The target is a bacterial bleomycin resistance protein.

Target sequence: MPTLKAAIPILPTDDMDKALAFYTERLGFTEKFRDNEKAPKYVGIERDGIELHLVEVTPAKTAKLVASQTMCRFPVDDVDALYKEFNKHKDVIHPNGKLATKPWGTREFGVLDPAGVCLTFFVLS

Starting minibinder: MKSNQKVPKELLIYLFSFLDSFRLYIKDNEIAAELGDSLEDLFEENGGQDNPTGGSVLSILKEIYEEFKDDFLDFQKNNVKSFIEFFE

This is the structural model for those sequences.
């Protein structure tokens, strides 16, 4: 019986260099491929078997509009450990997205990527 | 959804986590904190561990919308209105 294996989100950016630095240097993703060695417009990244693609969107206003309406929620095995890892960087954890246990049944924290994509990391509690 | 019907837990988790994420887009940190606090307080006051009813969720959505609508992005305002319509 055929099964789906995964979904690969394609996330917008107005500045590929900034996005790559953020995901690889701060969030621990590894670059898998790029469409062009200089000024890539499409890049694949991966962490822990989770694949994301980044696509250049122009103009920057359009990229930010799409990004701010894009939300990714990542269930994780140990949200406290991941929070500690990300919190080693000054500019990753959003001041309003600090790790907290929510009364509706999650323990989670939130991050905005450079374009404004909302990334939430959580466990059910 | 009927006013006296308890809302499924899965819908509550998605709805309140979605609303809570709006804090990341609010520039005024005090207002962002107030939104988070209001969501938690209203949820707990309106059923909490026994899950809010559709009428309770509607009341929460209306209060949050009226208090914070001027701090929401345009699409966020529209999303809250759509949730209000769903629970009416």
């Amino acid at each position: 019986m055929p099964t789906l294996k995964a979904a690969i989100p394609i996330l917008p950016t107005d500045d590929m260099d900034k996005a790559l630095a953020f995901y690889t240097e701060r969030l621990g993703f590894t670059e898998k491929f790029r469409d062009n060695e200089k000024a890539p417009k499409y890049v694949g990244i991966e962490r822990d078997g989770i694949e994301l693609h980044l696509v250049e969107v122009t103009p920057a206003k359009t990229a930010k509009l799409v990004a701010s309406q894009t939300m990714c929620r990542f269930p994780v095995d140990d949200v406290d450990a991941l929070y500690k890892e990300f919190n080693k960087h000054k500019d990753v954890i959003h001041p309003n997205g600090k790790l907290a246990t929510k009364p509706w049944g999650t323990r989670e924290f939130g991050v905005l990527d450079p374009a404004g994509v909302c990334l939430t990391f959580f466990v059910l509690s | 959804m009927k006013s006296n019907q308890k809302v499924p837990k899965e819908l509550l988790i998605y709805l309140f986590s979605f609303l809570d994420s709006f804090r990341l887009y609010i520039k005024d940190n005090e207002i962002a904190a107030e939104l988070g606090d209001s969501l938690e307080d209203l949820f707990e006051e309106n059923g909490g561990q026994d899950n809010p009813t559709g009428g309770s969720v509607l009341s929460i959505l209306k209060e949050i919308y009226e208090e914070f609508k001027d701090d929401f992005l345009d699409f966020q305002k529209n999303n809250v209105k759509s949730f209000i319509e769903f629970f009416e």

Every structure and every judgement of binding here is computed, not measured.

The first design makes the swap N29T in helix 2 of the binder, where Asn29 hydrogen bonds to target Asn96. Carrying N29T, the binder is predicted to be about as strong as the starting sequence, which remains the current lead. The shorter threonine only grazes Asn96, while the backbone of binder Ile26 picks up a hydrogen bond to it. One bond may be making up for the other.

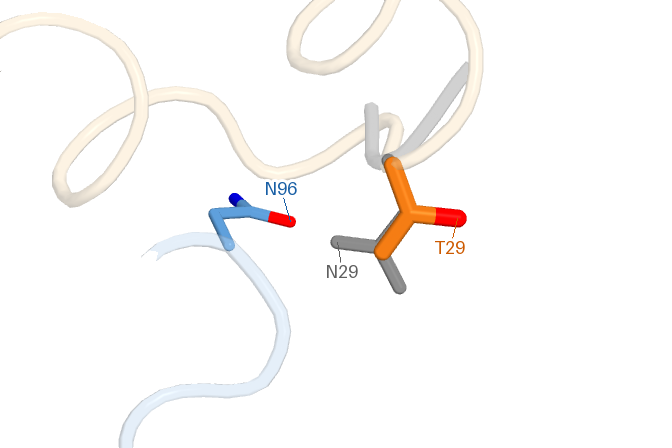
N29T beside target Asn96, with the old side chain in gray, the new one in orange and the target in blue. Here and below, any dashes link polar atoms that lie close in one sampled model; some don't hold up in repeat predictions, and the text doesn't count them.

F16W enlarges a ring in helix 1, where binder Phe16 rests against target Trp104. From the model, it seems that this variant binds less strongly than the current lead. No reliable bound arrangement emerges, so we have no new contacts to read. Possibly the double ring of tryptophan is too big for the space.

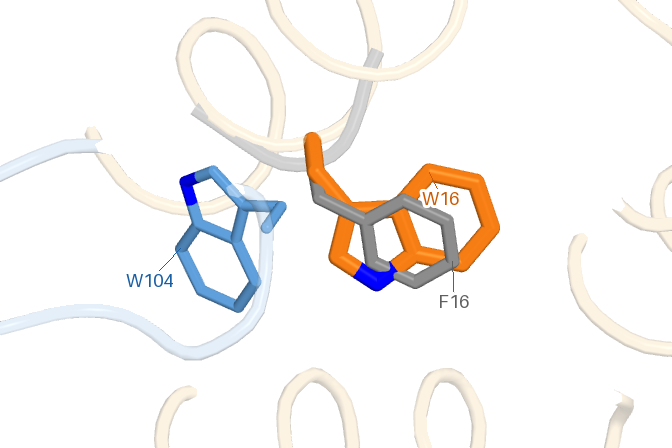
F16W next to target Trp104.

F16Y adds a hydroxyl to that same ring against target Trp104. Predicted affinity is severely compromised, and again the binder cannot be placed with confidence. A buried hydroxyl needs both room and a hydrogen bond partner. Taken with the tryptophan result, this suggests a snug site that suits a wholly nonpolar ring.

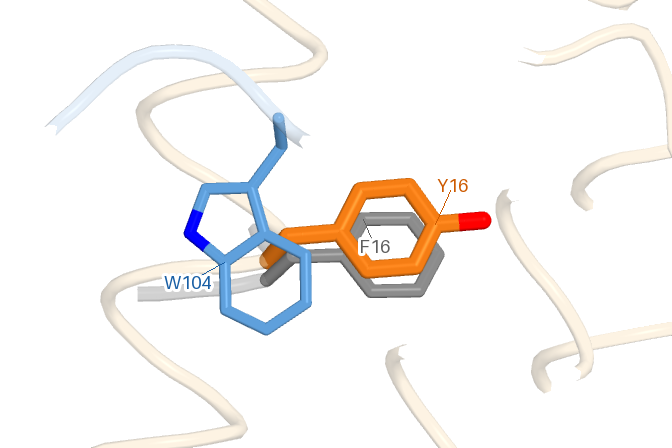
F16Y next to target Trp104.

I13L moves a side-chain branch in helix 1, where binder Ile13 only brushes target Trp104, Thr106 and Leu124. The variant is expected to bind about as well as the current lead and is not kept. Leucine settles against target Thr106, but two hydrogen bonds disappear: binder Lys9 to the backbone of target Trp104, and binder Ser17 to target Glu108. The gain and the losses may cancel.

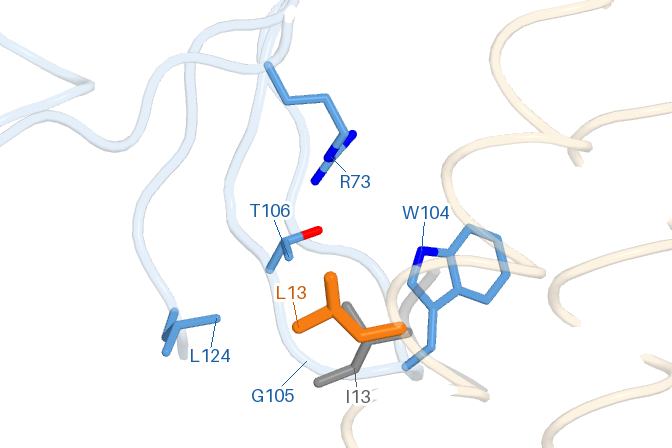
I13L among target Arg73, Trp104, Thr106 and Leu124.

Q49P alters a binder loop in which Gln49 makes no lasting contact with the target. The change seems to help predicted binding, and this design becomes the current lead. Proline makes no lasting contact either, but helix 1 engages differently. Binder Ile13 now meets target Leu124, and binder Tyr14 lies against target Arg73 and hydrogen bonds to it through its own backbone. In exchange, binder Lys9 and Ser17 lose their hydrogen bonds to target Trp104, and binder Leu24 leaves target Val111. Proline restricts the backbone, so a stiffer loop may be adjusting how the helices sit.

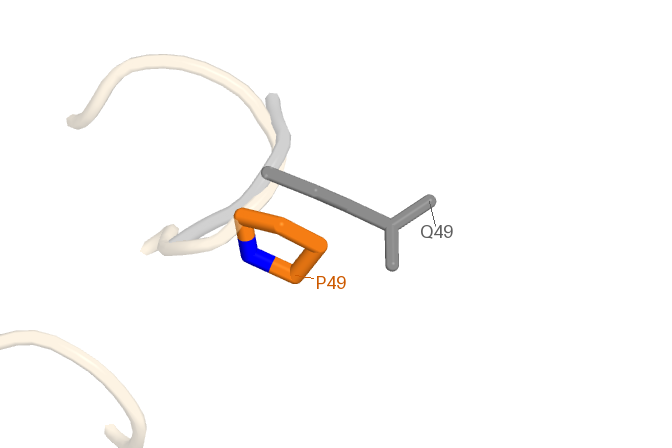
Q49P, with no target residue near enough to be drawn.

F16W is now made alongside Pro49, with binder Phe16 again starting against target Trp104. When this swap is modeled, the complex is greatly destabilized relative to the current lead. The tryptophan has no dependable placement to inspect, but crowding remains a plausible reason with either version of the loop.

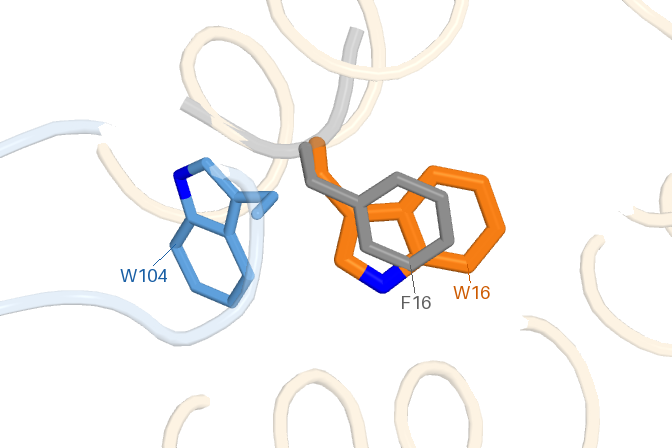
F16W in the Pro49 binder, next to target Trp104.

A32I puts a branched side chain in helix 2, where binder Ala32 sits against target Asn96. Carrying A32I, the binder is predicted to be far weaker than the current lead. Isoleucine still touches Asn96, and hydrogen bonds return from binder Ser17 to target Trp104 and from the backbone of binder Arg23 to target Asn96. However, binder Ile13 and Tyr14 lose hold of target Leu124 and Arg73. Extra bulk at one end of the interface may be levering the other end away.

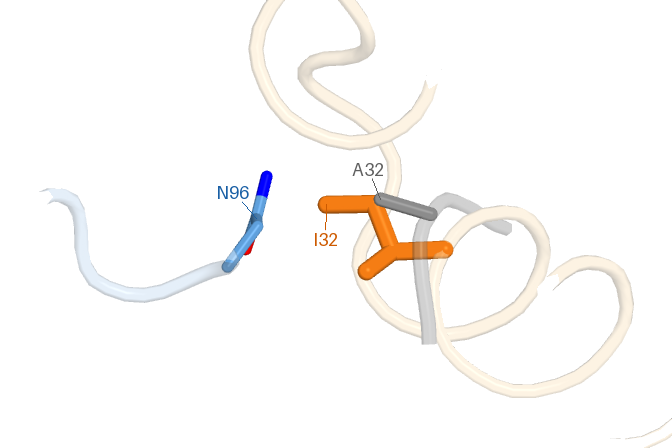
A32I beside target Asn96.

F18V+N29D changes binder Phe18, which lies against target Met71 from helix 1, and binder Asn29, the hydrogen bond partner of target Asn96. It seems from the prediction that this variant binds less strongly than the current lead. Both new residues keep those interactions, yet binder Ile13 and Tyr14 again part from target Leu124 and Arg73. The smaller valine or the new negative charge could be responsible, and this design cannot separate them.

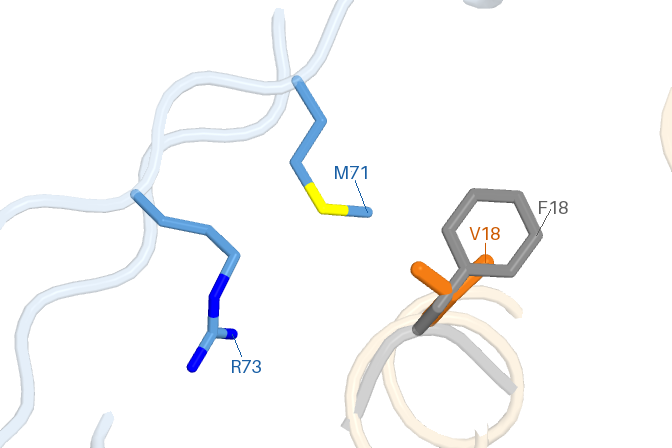
F18V near target Met71 and Arg73.

L12I+S17R makes two swaps in helix 1. Binder Leu12 just skims target Trp104, and binder Ser17 hydrogen bonds to target Glu108. Computed affinity is heavily compromised, and no trustworthy complex is found. Arginine might look like a natural partner for glutamate, but it may be too long for a space that holds serine. That is only a guess, since position 12 changes too.

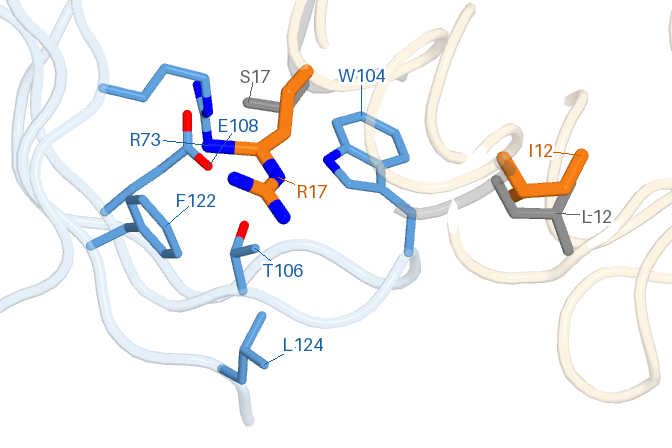
L12I+S17R with target residues including Arg73, Trp104, Glu108 and Phe122.

N29Q+F43L changes both ends of helix 2. Binder Asn29 bonds to target Asn96, while binder Phe43 covers target Pro103 and Trp104. The variant is predicted to bind much worse than the current lead. Glutamine loses the hydrogen bond and only grazes target Pro95 and Asn96, whereas leucine keeps both partners of the old ring. A few contacts appear, including binder Pro49 against target Pro103, but binder Ile13 and Tyr14 release target Leu124 and Arg73. N29T gave up the same hydrogen bond without evident cost, which casts some suspicion on the missing ring, although the longer glutamine could also be at fault.

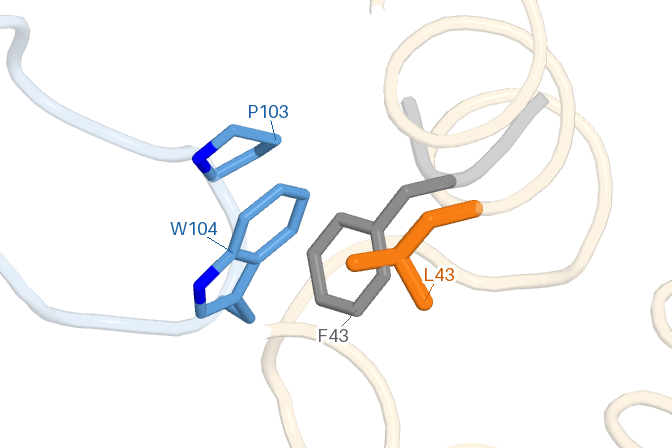
F43L against target Pro103 and Trp104.

L39I reshapes binder Leu39, a helix 2 residue that presses on target Trp104. In the model, the change seems to hurt binding relative to the current lead. Isoleucine still reaches Trp104, and binder Ser17 regains its hydrogen bond there, but binder Ile13 and Tyr14 slip off target Leu124 and Arg73. The two side chains are equal in size, so shape probably matters: branching nearer the backbone may disturb the fit around the tryptophan.

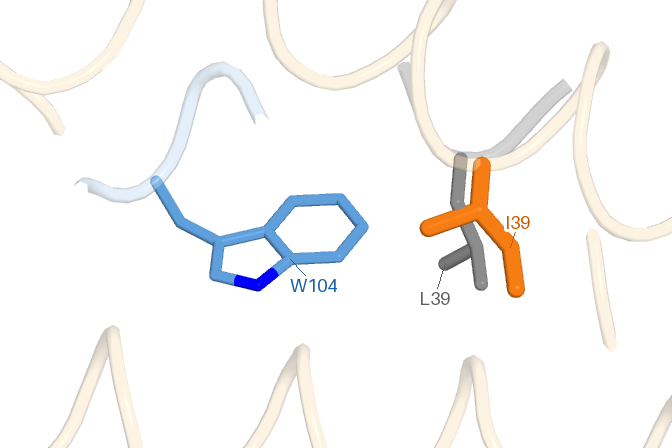
L39I next to target Trp104.

A32E brings a negative charge to the spot where binder Ala32 meets target Asn96. When it is modeled, the complex is much less stable than that of the current lead. Glutamate keeps the contact, the backbones of binder Arg23 and Ile26 gain hydrogen bonds to Asn96, and binder Ser17 gains one to target Trp104. Meanwhile binder Tyr14 loses target Arg73 and Phe122. Since both a nonpolar and a charged replacement fare badly, size is the likelier problem. Notice that added hydrogen bonds do not guarantee a better prediction.

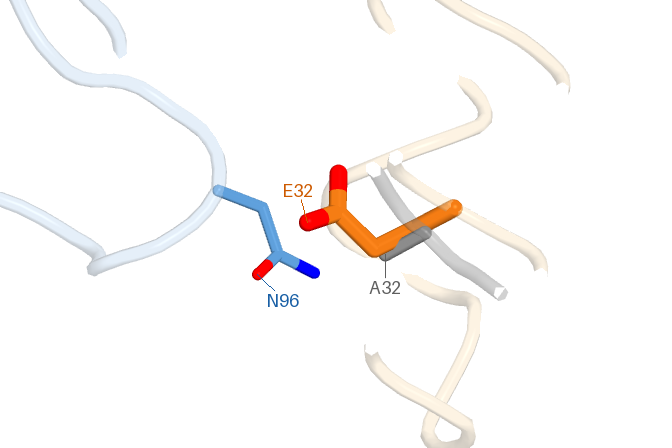
A32E beside target Asn96.

F75H takes us to helix 4, where binder Phe75 leans on target Ser68 and Gln69. Carrying F75H, the binder is expected to be stronger, and it becomes the current lead, with Pro49 retained. Histidine keeps both contacts and adds a hydrogen bond to Ser68. This polar patch probably prefers a ring that can hydrogen bond as well as pack.

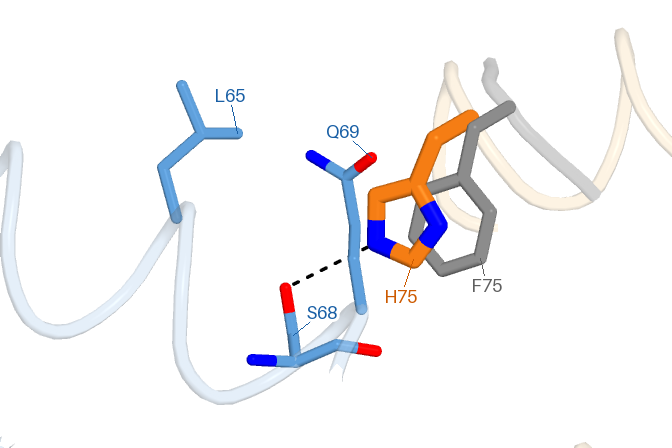
F75H near target Leu65, Ser68 and Gln69.

R23K+F43Y pairs two swaps between related residues. Binder Arg23, in helix 1, touches target Asn96, bonds to its backbone and lies near the like charge of target Lys102. Binder Phe43 rests on target Pro103 and Trp104. By computation, it seems that the variant binds more strongly than the current lead, and both swaps are carried forward. The new residues keep the same interactions, and binder Phe18 loses contact with target Met71. The contacts do not explain the gain, and neither swap can be credited alone.

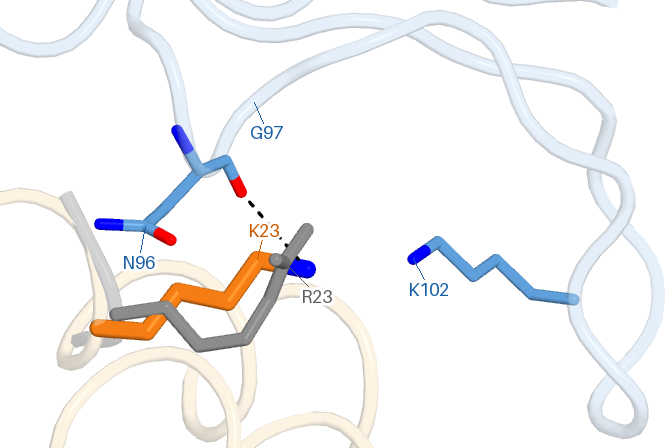
R23K near target Asn96, Gly97 and Lys102.

I13R+E88Q changes binder Ile13, which touches target Leu124, and the binder's terminal Glu88, which has no regular partner on the target. Predicted affinity is essentially unaltered, so the current lead stands. Arginine lies along target Thr106 and Leu124, glutamine stays out of contact, and binder Leu24 loses its contact with target Asn96. The hydrocarbon stem of arginine may be standing in for isoleucine.

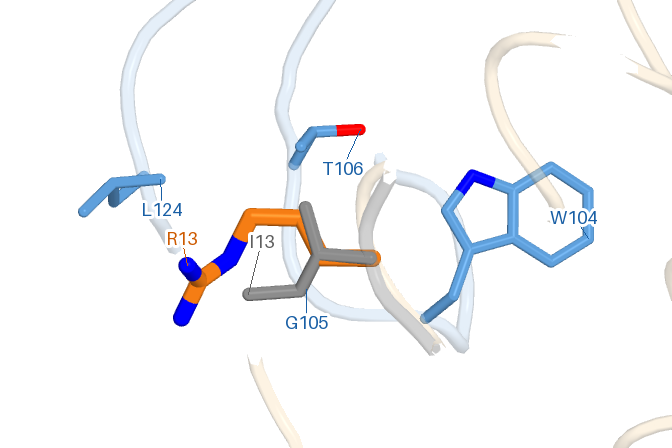
I13R among target Trp104, Thr106 and Leu124.

F86E replaces a ring with a charge in helix 4, where binder Phe86 has no sustained contact with the target. The variant is computed to bind about as well as the current lead and is not adopted. Glutamate does not engage the target either, which probably accounts for the result.

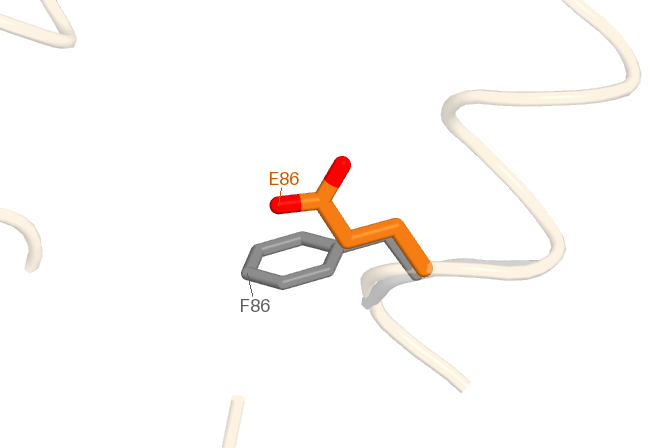
F86E, with no target residue within drawing range.

L24V+A33P alters helices 1 and 2. Binder Leu24 nestles among target His94, Asn96, Gly110 and Leu112, with its backbone bonded to His94, while binder Ala33 only brushes target Asn96. The pair seems to hurt predicted binding, and the current lead stays. Valine retains only the interactions with His94, proline still skims Asn96, and binder Ile13 and Tyr14 lose target Leu124 and Arg73. Valine may underfill the site, proline may distort helix 2, or both.

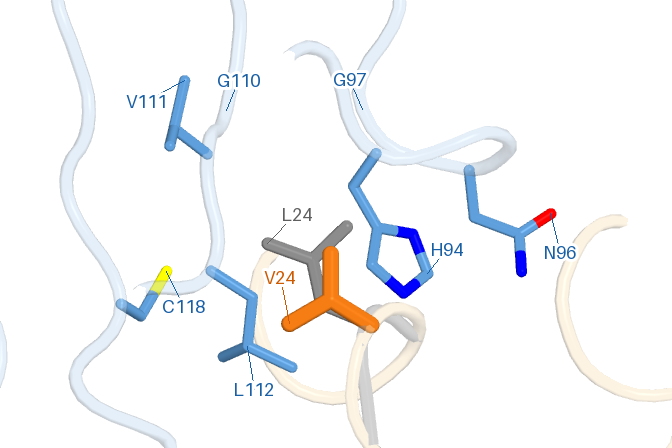
L24V among target residues including His94, Asn96, Gly110 and Leu112.

The best design overall carries R23K+F43Y+Q49P+F75H. It is predicted to bind far better than the starting minibinder, and its interface is modeled with confidence.

Final sequence: MKSNQKVPKELLIYLFSFLDSFKLYIKDNEIAAELGDSLEDLYEENGGPDNPTGGSVLSILKEIYEEFKDDFLDHQKNNVKSFIEFFE

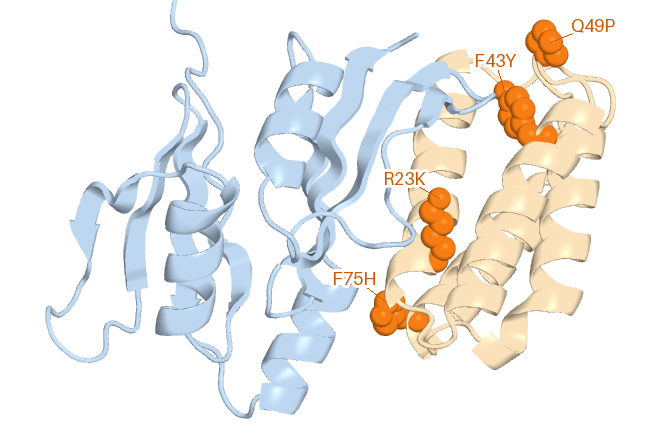
The whole final complex, with the target in pale blue, the binder in pale orange and the side chains that differ from the start as orange spheres.

What, then, does this target want? The predictions favor a closely fitted, largely nonpolar cradle around target Pro103 and Trp104, built from binder Phe16, Leu39 and an aromatic ring at position 43. They disfavor tryptophan or tyrosine at 16 and isoleucine at 39. Beside this cradle, the best model has salt bridges from binder Asp20 and Glu40 to target Lys102, though no swap tests them. It also keeps a small polar residue, binder Ser17, facing target Glu108.

Around target Asn96, the predictions favor alanine at binder position 32 over bulkier residues, while position 29 accepts asparagine or threonine and the best design has lysine at 23. Binder Leu24 fills the site by target His94 and Leu112, and the untested binder Tyr25 reaches target Ser68, Leu112 and Cys118. At binder position 75, histidine is favored, probably for its hydrogen bond to target Ser68. Arginine at 17, valine at 18 or 24, proline at 33 and leucine at 43 all deserve caution, although each is seen only in a paired swap.

Finally, the predictions favor proline at binder position 49 and a helix 1 seated with Ile13 against target Leu124 and Tyr14 against target Arg73. Once that Tyr14 contact appears, every design with weaker predicted binding and a readable complex loses it. The models therefore argue against swaps that unseat this part of helix 1, even when the new side chain keeps all its own contacts.